Recognition of the UPF0102 protein SapgrDRAFT_0318 by an antibody Fv

This site on the bacterial UPF0102 protein SapgrDRAFT_0318 posed a problem of mixed chemistry. Aromatic and aliphatic side chains, which favor burial, lay beside acidic loops, whose carboxylates are costly to strip of water unless given a polar partner. An antibody Fv had to accommodate both.

Target sequence: MAKHHKIGILGEKMALEYLLKQGYQLKAKNWRYGRAEIDLVVFKENILVFVEVKTRKNAAFGPPELAVTQKKQQLLFEAAAAYMHAENYEEEIRFDVIAIQLSAHEAIKHFEDAFFPIWDGNTN

Starting Fv: VH: EVHLVESGGGLVQPGRSLRLSCAASGFTFSDYIMHWVRQAPGKGLEWVSDIKRKGDSTGYADSVKGRFTVSRDNAKNSLYLQMNSLRGEDTAIYYCAKSLLGIGGFHTRIMDVWGQGTTVTVSS VL: DIQMTQSPILLSASVGDRVTITCRASQSIRNRLNWYQQRTNGSPRLLIYAASILQSGVPSRFSGSGSGTDFTLTINSLQPDDEADYYCQQSVGSDPLTFGAGTRLEIK

The two are predicted to dock like this:
């Protein structure tokens, strides 16, 4: 198992514990659809939340490292749509980022509504 | 190309009924949520109703609830609005509109394609 | 219901001008705000969704900004074909959809 995979698993565990403490209900972990994976799917106050967890061992995050690329946003949206279809969920959703710095005492930053997946209707 | 064409408007007396149709083409109609939006003469836009992909869930503005019924026939690529007990304040251009996406919560409430509208006049 | 307050009601400007139209929601709608254009005798046309995302085929001189309750549509380098009514609309989940009352943009 690669060292980055183990760091990511720890980060996801920390993110889940944080979200549970904040009153979120866990709906799924590592939801996969095609080439995409959503790290955590949680629910609170009638909003289904799809969470991308970003983990670093030592360095603080800068703004570019917190961004989710357009390509990844599209993949995450496709996986989210598959989840919503499978669970017959048609209400409000949100995409969040949780940034975790493992070496910091207060390691967790939660960015609610961090991106809105783009739909480009110009393609076929 | 995506097209929506409304029909069925006309002049009717108060208390009578009218049925509007919207013919859809150029997209997979059954994958999208559909909306009715109206515009009274010289006024702004007012949302009237929506209907989910399978036709099993509908929403209405308070001003029309109990009098109007939205339905769809996915085999015919058609959306309908049955308008009963018509009032003078129902006088408007009625537009049908397609959601940006058929799933994704807020994406279903973004109307990316609109028809040309059909005019309903309710007058004694 | 979420009320959408739009200003100004009427705006007059010249070709080439930069104009702004504002929209205020009665409660936070995060970024669930869309902008539509309606030319005289025309149907509404989606310009911007999610506060700032340009719809496909819309010129880059249109831009949107804001979050929470306060939103702005900006048109840079106004063109004659931009003469229209403009509407904001909230798209928050379970609430009924609501539009602003509209802004008429006139070209001098």
């Amino acid at each position: 198992m690669a060292k980055h995979h183990k760091i990511g698993i720890l980060g996801e565990k920390m993110a889940l514990e944080y979200l549970l403490k904040q009153g979120y209900q866990l709906k799924a972990k590592n939801w996969r659809y095609g080439r995409a994976e959503i790290d955590l799917v949680v629910f609170k106050e009638n909003i289904l939340v799809f969470v991308e967890v970003k983990t670093r061992k030592n360095a603080a995050f800068g703004p570019p490292e917190l961004a989710v690329t357009q390509k990844k946003q599209q993949l995450l949206f496709e996986a989210a749509a598959a989840y919503m279809h499978a669970e017959n969920y048609e209400e409000e959703i949100r995409f969040d980022v949780i940034a975790i710095q493992l070496s910091a005492h207060e390691a967790i930053k939660h960015f609610e509504d961090a991106f809105f997946p783009i739909w480009d209707g110009n393609t076929n | 190309e995506v097209h929506l064409v409304e029909s069925g408007g006309g002049l009717v007396q108060p208390g009578r009924s009218l049925r509007l149709s919207c013919a859809a083409s150029g997209f997979t109609f059954s994958d999208y949520i559909m909306h009715w939006v109206r515009q009274a003469p010289g006024k702004g836009l007012e949302w009237v109703s929506d209907i989910k992909r399978k036709g099993d869930s509908t929403g209405y503005a308070d001003s029309v609830k109990g009098r109007f019924t939205v339905s769809r026939d996915n085999a015919k690529n058609s959306l309908y609005l049955q308008m009963n007990s018509l009032r003078g304040e129902d006088t408007a251009i009625y537009y049908c509109a397609k959601s940006l996406l058929g799933i994704g919560g807020f994406h279903t409430r973004i109307m990316d394609v609109w028809g040309q509208g059909t005019t309903v006049t309710v007058s004694s | 219901d979420i009320q959408m307050t739009q200003s100004p009601i009427l705006l007059s400007a010249s070709v080439g001008d930069r104009v702004t139209i504002t929209c205020r929601a009665s409660q936070s709608i995060r970024n669930r705000l869309n902008w539509y254009q309606q030319r005289t005798n025309g149907s509404p046309r989606l310009l911007i969704y999610a506060a700032s995302i340009l719809q496909s085929g819309v010129p880059s001189r249109f831009s949107g900004s804001g979050s929470g309750t306060d939103f702005t549509l900006t048109i840079n380098s106004l063109q004659p074909d931009d003469e229209a009514d403009y509407y904001c609309q909230q798209s928050v989940g379970s609430d009924p959809l609501t539009f602003g009352a509209g802004t008429r943009l006139e070209i001098k």

All structures here were modeled, and every effect on binding is a prediction drawn from them, not a measurement. Numbering runs sequentially along each chain. Binder residues carry the prefix VH or VL, and unprefixed residues belong to the target. Each trial was compared with the reference, the best design up to that point.

Trial 1. VH F106S and VL S56V were made together. VH Phe106, in CDR-H3, had rested against Ile93 and Phe116, while VL Ser56 had no lasting contact. Recognition of the target was predicted to improve, and the variant became the reference. VH Ser106 hydrogen-bonded to Glu92 through both backbone and side chain and still touched Phe116, which VH Ile110 and VL Arg32 now also reached. VL Val56 stayed clear of the target. A polar partner for Glu92 was a plausible cause, although the mutations were not separated here.

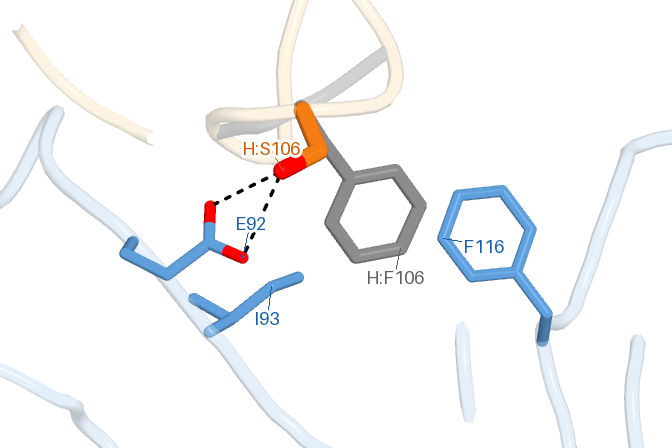
VH F106S, with the old side chain in gray, the new in orange, and target residues Glu92, Ile93 and Phe116 in blue. Each close-up shows one of several predicted models, with close polar atoms joined by dashes; the discussion ignores those that don't recur across predictions.

Trial 2. VL R30H/N31Y/A50L altered CDR-L1 and CDR-L2. VL Arg30 had formed salt bridges with Glu92 and Asp113, VL Asn31 had touched Asp113, and VL Ala50 had met Phe116. The swap left a far weaker predicted binder and was discarded. No reliable pose emerged, so lost charge and added bulk remained only candidate explanations.

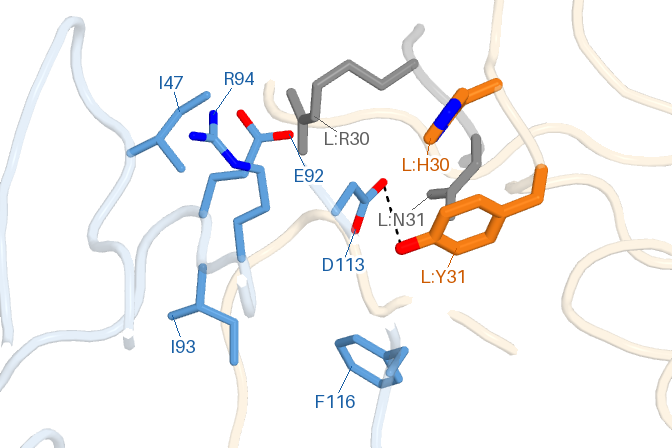
VL R30H/N31Y near Glu92, Arg94, Asp113 and Phe116.

Trial 3. VH G105A was combined with VL R32G/Y49K. VH Gly105 had skimmed the Glu90–Glu92 stretch, and framework residue VL Tyr49 had covered Phe116 and Ile118. VL Arg32 had paired with Glu92 and Asp113, hydrogen-bonded to the Ile93 backbone and touched Phe116. Binding dropped sharply, per the model, and the reference stood. The variant could not be placed with confidence; it had probably given up too much polar and aromatic contact at once.

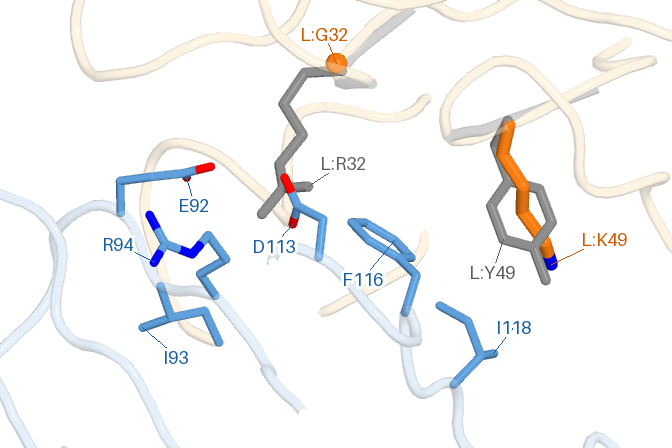
VL R32G/Y49K, laid onto the earlier design's pose, near Glu92, Asp113, Phe116 and Ile118.

Trial 4. VL I53V removed one carbon from a CDR-L2 side chain that had leaned on Phe116. The reference was predicted to remain the better binder. VL Val53 made no steady contact, suggesting that isoleucine's extra length was needed to reach the ring.

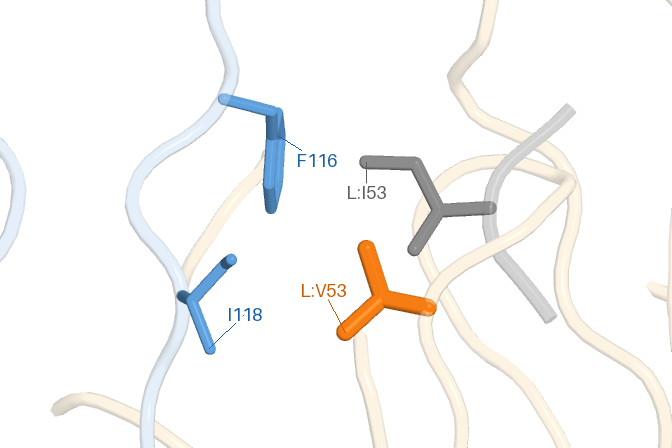
VL I53V beside Phe116 and Ile118.

Trial 5. VH L100H and VL Y49W replaced a leucine lying against Ile118 and a tyrosine lying against Phe116 and Ile118. Predicted recognition deteriorated greatly, and neither was kept. VL Trp49 retained the tyrosine's partners, but VH His100 left Ile118 and only grazed Asn124. The pose shifted, giving VH Arg53 new contacts with Glu90 while bringing the acidic VH Asp56 near that same carboxylate. Lost nonpolar contact and charge repulsion may both have contributed.

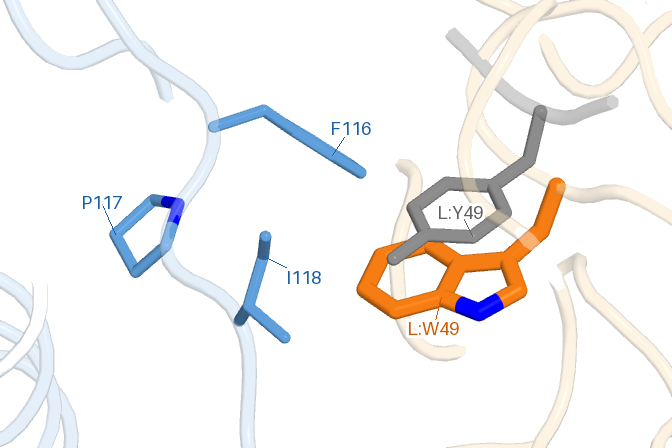
VL Y49W beside Phe116, Pro117 and Ile118.

Trial 6. VH G104S was paired with VL N31E. The glycine had brushed Met84, Glu91 and Ile93, and the asparagine had touched Asp113. The exchange gave a much weaker predicted binder and was set aside. VH Ser104 gained a hydrogen bond to the Glu90 backbone, but VL Glu31 sat close to Asp113 and VH Asp56 close to Glu90. VH Leu100 also lost Ile118, and VL Ile53 lost Phe116. Repulsion between carboxylates probably helped outweigh the new bond.

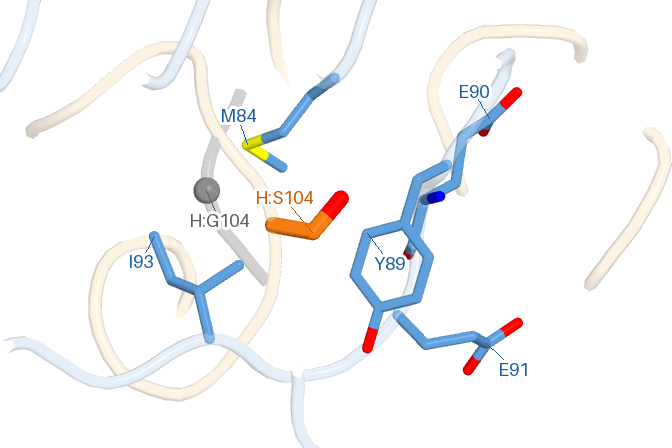
VH G104S near Met84, Glu90, Glu91 and Ile93.

Trial 7. VL R30P alone replaced the arginine that had paired with Glu92 and Asp113. Modeled binding fell, and the arginine was retained. VL Pro30 scarcely reached Asp113, and both VH Leu100 and VL Tyr49 parted from Ile118. A long cation presumably suited this acidic edge, although proline's backbone constraint could also have mattered.

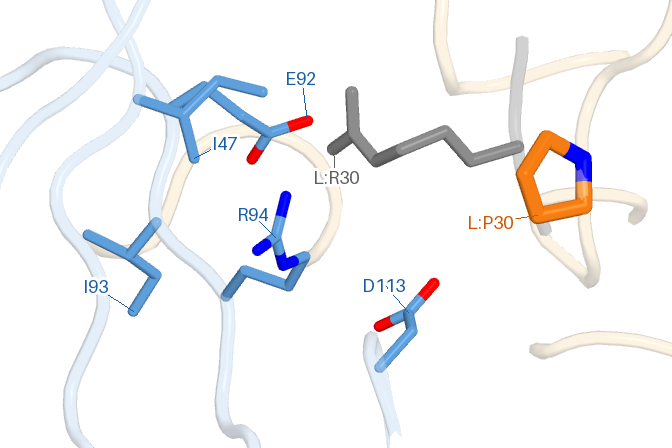
VL R30P near Glu92, Arg94 and Asp113.

Trial 8. VH S106R and VL S94A changed the serine bonded to Glu92 and a CDR-L3 serine with no steady contact. The reference stayed ahead in predicted binding. Despite its complementary charge, VH Arg106 only skirted Glu90, Glu91 and Glu92, and VL Ala94 remained unengaged. The pose moved, VH Asp56 approached Glu90, and VH Leu100 and VL Tyr49 left Ile118. Arginine was probably too long to reproduce serine's close hydrogen bonding.

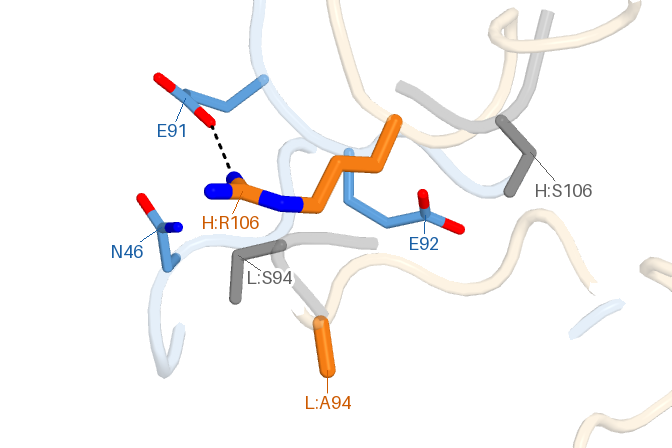
VH S106R and VL S94A, with the old binder laid onto the new pose, near Asn46, Glu91 and Glu92.

Trial 9. VH G105M and VL R30K altered the glycine skimming the glutamate stretch and the arginine paired with Glu92 and Asp113. Recognition was predicted to deteriorate, so the reference was unchanged. VH Met105 lay against Glu91 and Glu92, with a main-chain hydrogen bond to Glu91, but VL Lys30 formed no salt bridge. In a shifted pose, the binder gained contacts with Trp119 and Asp120 and lost some with Phe116 and Ile118. Conserving the charge apparently did not suffice in this combination.

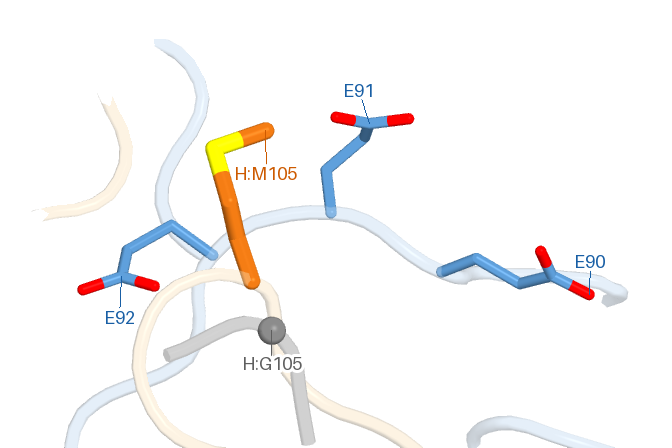
VH G105M beside Glu90, Glu91 and Glu92.

Trial 10. VH H107Y was combined with VL N31I/G93P. VH His107 had touched Ile93 and Phe116 and hydrogen-bonded to the Pro117 backbone; VL Asn31 had met Asp113, and VL Gly93 had grazed Glu92. These substitutions produced a stronger predicted binder, which became the reference. VH Tyr107 kept the histidine's contacts and added Phe77, VL Ile31 extended to Phe116, and VL Pro93 settled against Glu92. Broader packing, creditable to no single mutation, seemingly outweighed the costs: VL Arg30 lost Glu92 and neared the like-charged Arg94, and VL Arg32 left Phe116.

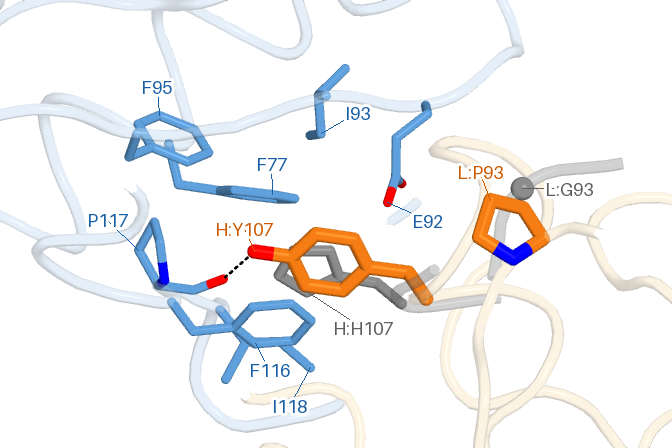
VH H107Y and VL G93P among Phe77, Glu92, Ile93, Phe116 and Pro117.

Trial 11. VH S106F restored the original phenylalanine in place of the serine that bonded to Glu92 and touched Phe116. Binding dropped steeply in the model, and serine stayed. VH Phe106 preserved the backbone hydrogen bond and the Phe116 contact, but not the side-chain bond to Glu92. This isolated change pointed to the value of a small, well-placed hydroxyl.

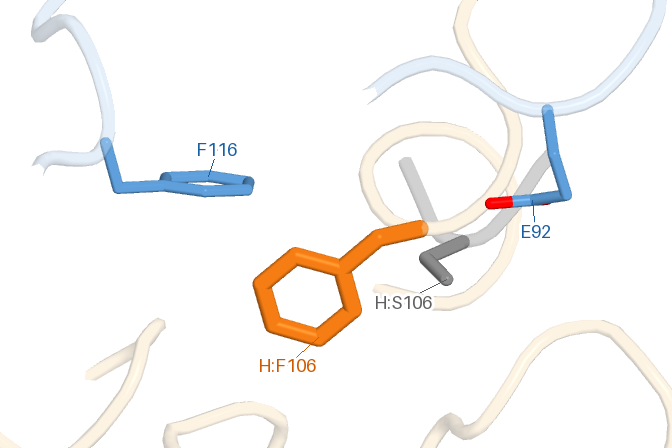
VH S106F beside Glu92 and Phe116.

Trial 12. VH K52N/L101Q was joined with VL R32Y. VH Lys52, in CDR-H2, had formed a salt bridge with Glu91, VH Leu101 had contacted Phe77 and Ile118, and VL Arg32 had paired with Glu92 and Asp113. The reference remained by far the better predicted binder. No dependable pose was found, but removing cations opposite acids while making a hydrophobic contact polar was a likely cause.

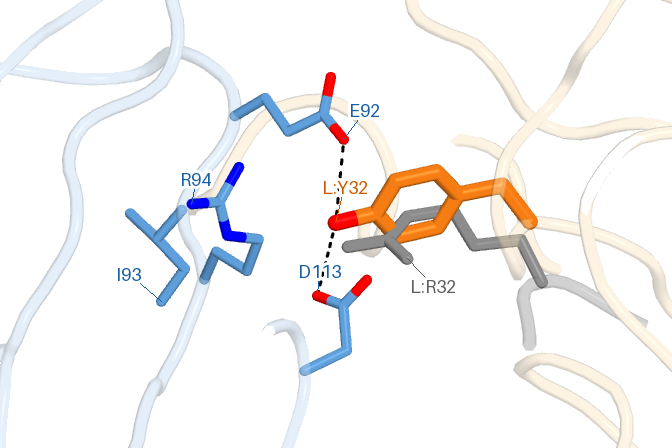
VL R32Y near Glu92, Ile93, Arg94 and Asp113.

Trial 13. VH Y32W/G105T/Y107F changed an unengaged CDR-H1 tyrosine, a glycine whose backbone now bonded to Glu91, and the tyrosine spanning Phe77, Ile93, Phe116 and Pro117. Predicted recognition worsened markedly, and the set was dropped. The pose shifted: VH Trp32 found Trp119 and Asn122, VH Thr105 met Met84, and VH Phe107 moved toward Met84, Glu91 and Glu92 without bonding to Pro117. The backbone hydrogen bonds from VH positions 104–106 to Glu90–Glu92 vanished, suggesting that CDR-H3 had slipped out of register.

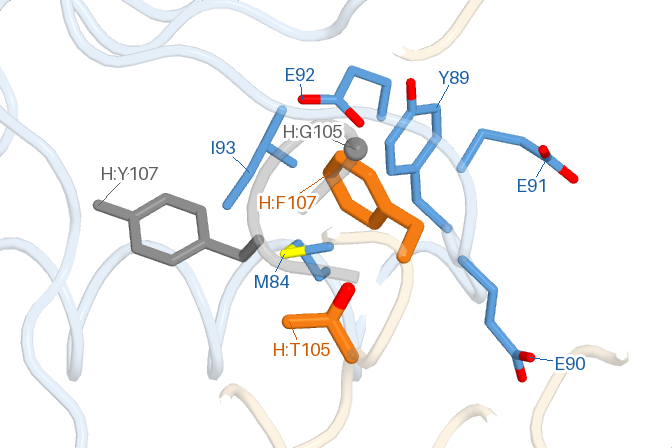
VH G105T/Y107F, with the old binder laid onto the new pose, near Met84, Glu90, Glu91, Glu92 and Ile93.

Trial 14. VH L101W enlarged the residue lying against Phe77 and Ile118. The swap yielded a stronger predicted binder and was carried forward as the reference. VH Trp101 covered Phe77, Ala81 and Met84, while VH Tyr107 picked up Ile118 and VH Val2 reached Asn124. The broad indole probably covered this nonpolar helical face more fully than leucine could.

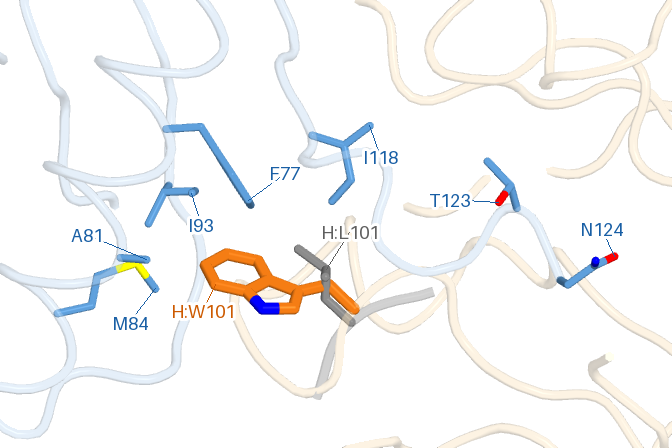
VH L101W with Phe77, Ala81, Met84 and Ile118.

Trial 15. VH K98L/L100H altered a lysine that grazed Asn122 and the leucine resting on Ile118. Computed binding fell heavily, and the reference held. VH Leu98 made no lasting contact, and VH His100 turned to Trp119. As the pose shifted, VH Ile103 traded Met84 and Glu90 for Phe77 and Ala81. As in trial 5, histidine seemed a poor partner for Ile118, though it was never tested alone.

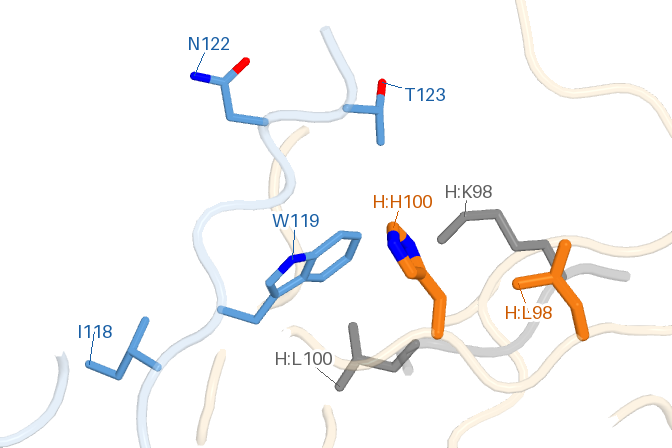
VH K98L/L100H near Ile118, Trp119, Asn122 and Thr123.

Trial 16. VH S106F was combined with VL I31K/V92Y. The serine had bonded to Glu92, VL Ile31 had touched Asp113 and Phe116, and VL Val92 had no steady partner. The variant was predicted to bind less well than the reference and was not adopted. VH Phe106 touched Phe116 but again lacked the side-chain bond to Glu92. VL Lys31 kept Phe116 without pairing with Asp113, and VL Tyr92 stayed unengaged. The contacts did not clearly explain why this setback was milder than that of trial 11.

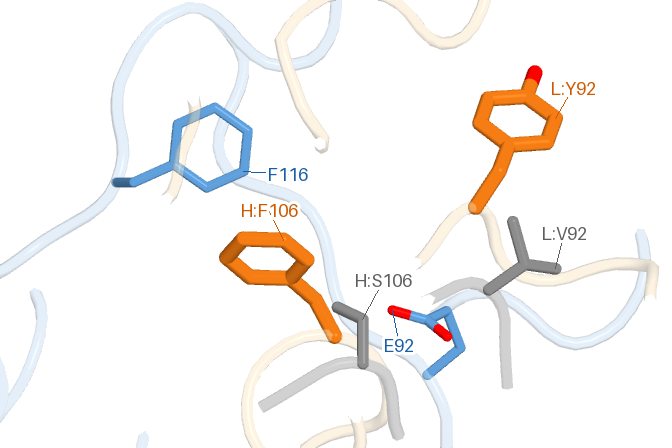
VH S106F and VL V92Y, with Glu92 and Phe116.

Trial 17. VH S106T/Y107F was paired with VL R32Q. The serine had bonded to Glu92, the tyrosine to the Pro117 backbone, and the arginine to Glu92, Asp113 and the Ile93 backbone. Recognition was predicted to deteriorate severely, and the reference was kept. VH Thr106 held Glu92 only by a backbone bond, and VH Phe107 retained Phe77, Ile93 and Phe116 but lost Pro117 and Ile118. VL Gln32 offered only a hydrogen bond to Glu92. Each substitution eroded polar contacts, and the losses probably accumulated.

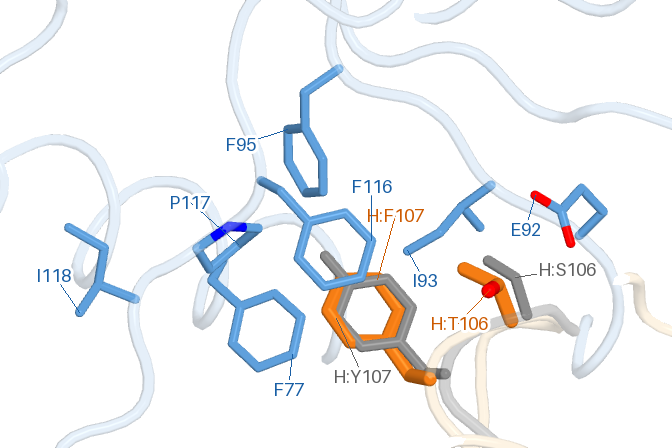
VH S106T/Y107F among Phe77, Glu92, Ile93, Phe116, Pro117 and Ile118.

The best design was that of trial 14, carrying VH L101W/F106S/H107Y and VL N31I/S56V/G93P. It was predicted to bind far better than the starting Fv, with a confidently modeled interface.

Final Fv: VH: EVHLVESGGGLVQPGRSLRLSCAASGFTFSDYIMHWVRQAPGKGLEWVSDIKRKGDSTGYADSVKGRFTVSRDNAKNSLYLQMNSLRGEDTAIYYCAKSLWGIGGSYTRIMDVWGQGTTVTVSS VL: DIQMTQSPILLSASVGDRVTITCRASQSIRIRLNWYQQRTNGSPRLLIYAASILQVGVPSRFSGSGSGTDFTLTINSLQPDDEADYYCQQSVPSDPLTFGAGTRLEIK

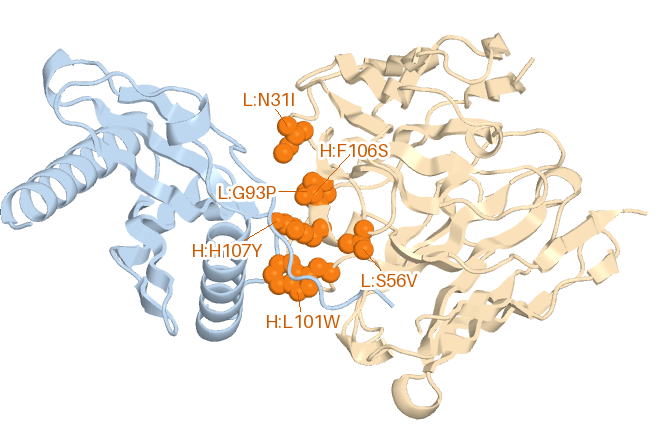
The whole final complex, with the target in pale blue, the binder in pale orange, and side chains differing from the start as orange spheres.

On the nonpolar surface, the predictions favored a broad aromatic at VH 101 over Phe77, Ala81 and Met84, and a tyrosine at VH 107 that could both pack and hydrogen-bond to the Pro117 backbone. The preferred design held Ile118 with VH Leu100 and surrounded Phe116 with VH Ile110 and VL Ile31, Tyr49, Ala50 and Ile53.

Along the acidic loops, they favored serine at VH 106 for Glu92, preceded by glycines at VH 104 and 105 whose backbones paired with Glu90 and Glu91. Cations completed the interface: VH Arg53 at Glu90, VH Lys52 at Glu91, VL Arg32 at Glu92 and Asp113, and VL Arg30, which ended up paired with Glu112.

The clearest changes to avoid, each tested alone, were phenylalanine at VH 106, proline at VL 30 and a shorter side chain at VL 53. Combined mutations also argued against losing VL Arg32 or the VH Tyr107 hydroxyl, placing histidine at VH 100, enlarging the CDR-H3 glycines, or setting a carboxylate beside Asp113.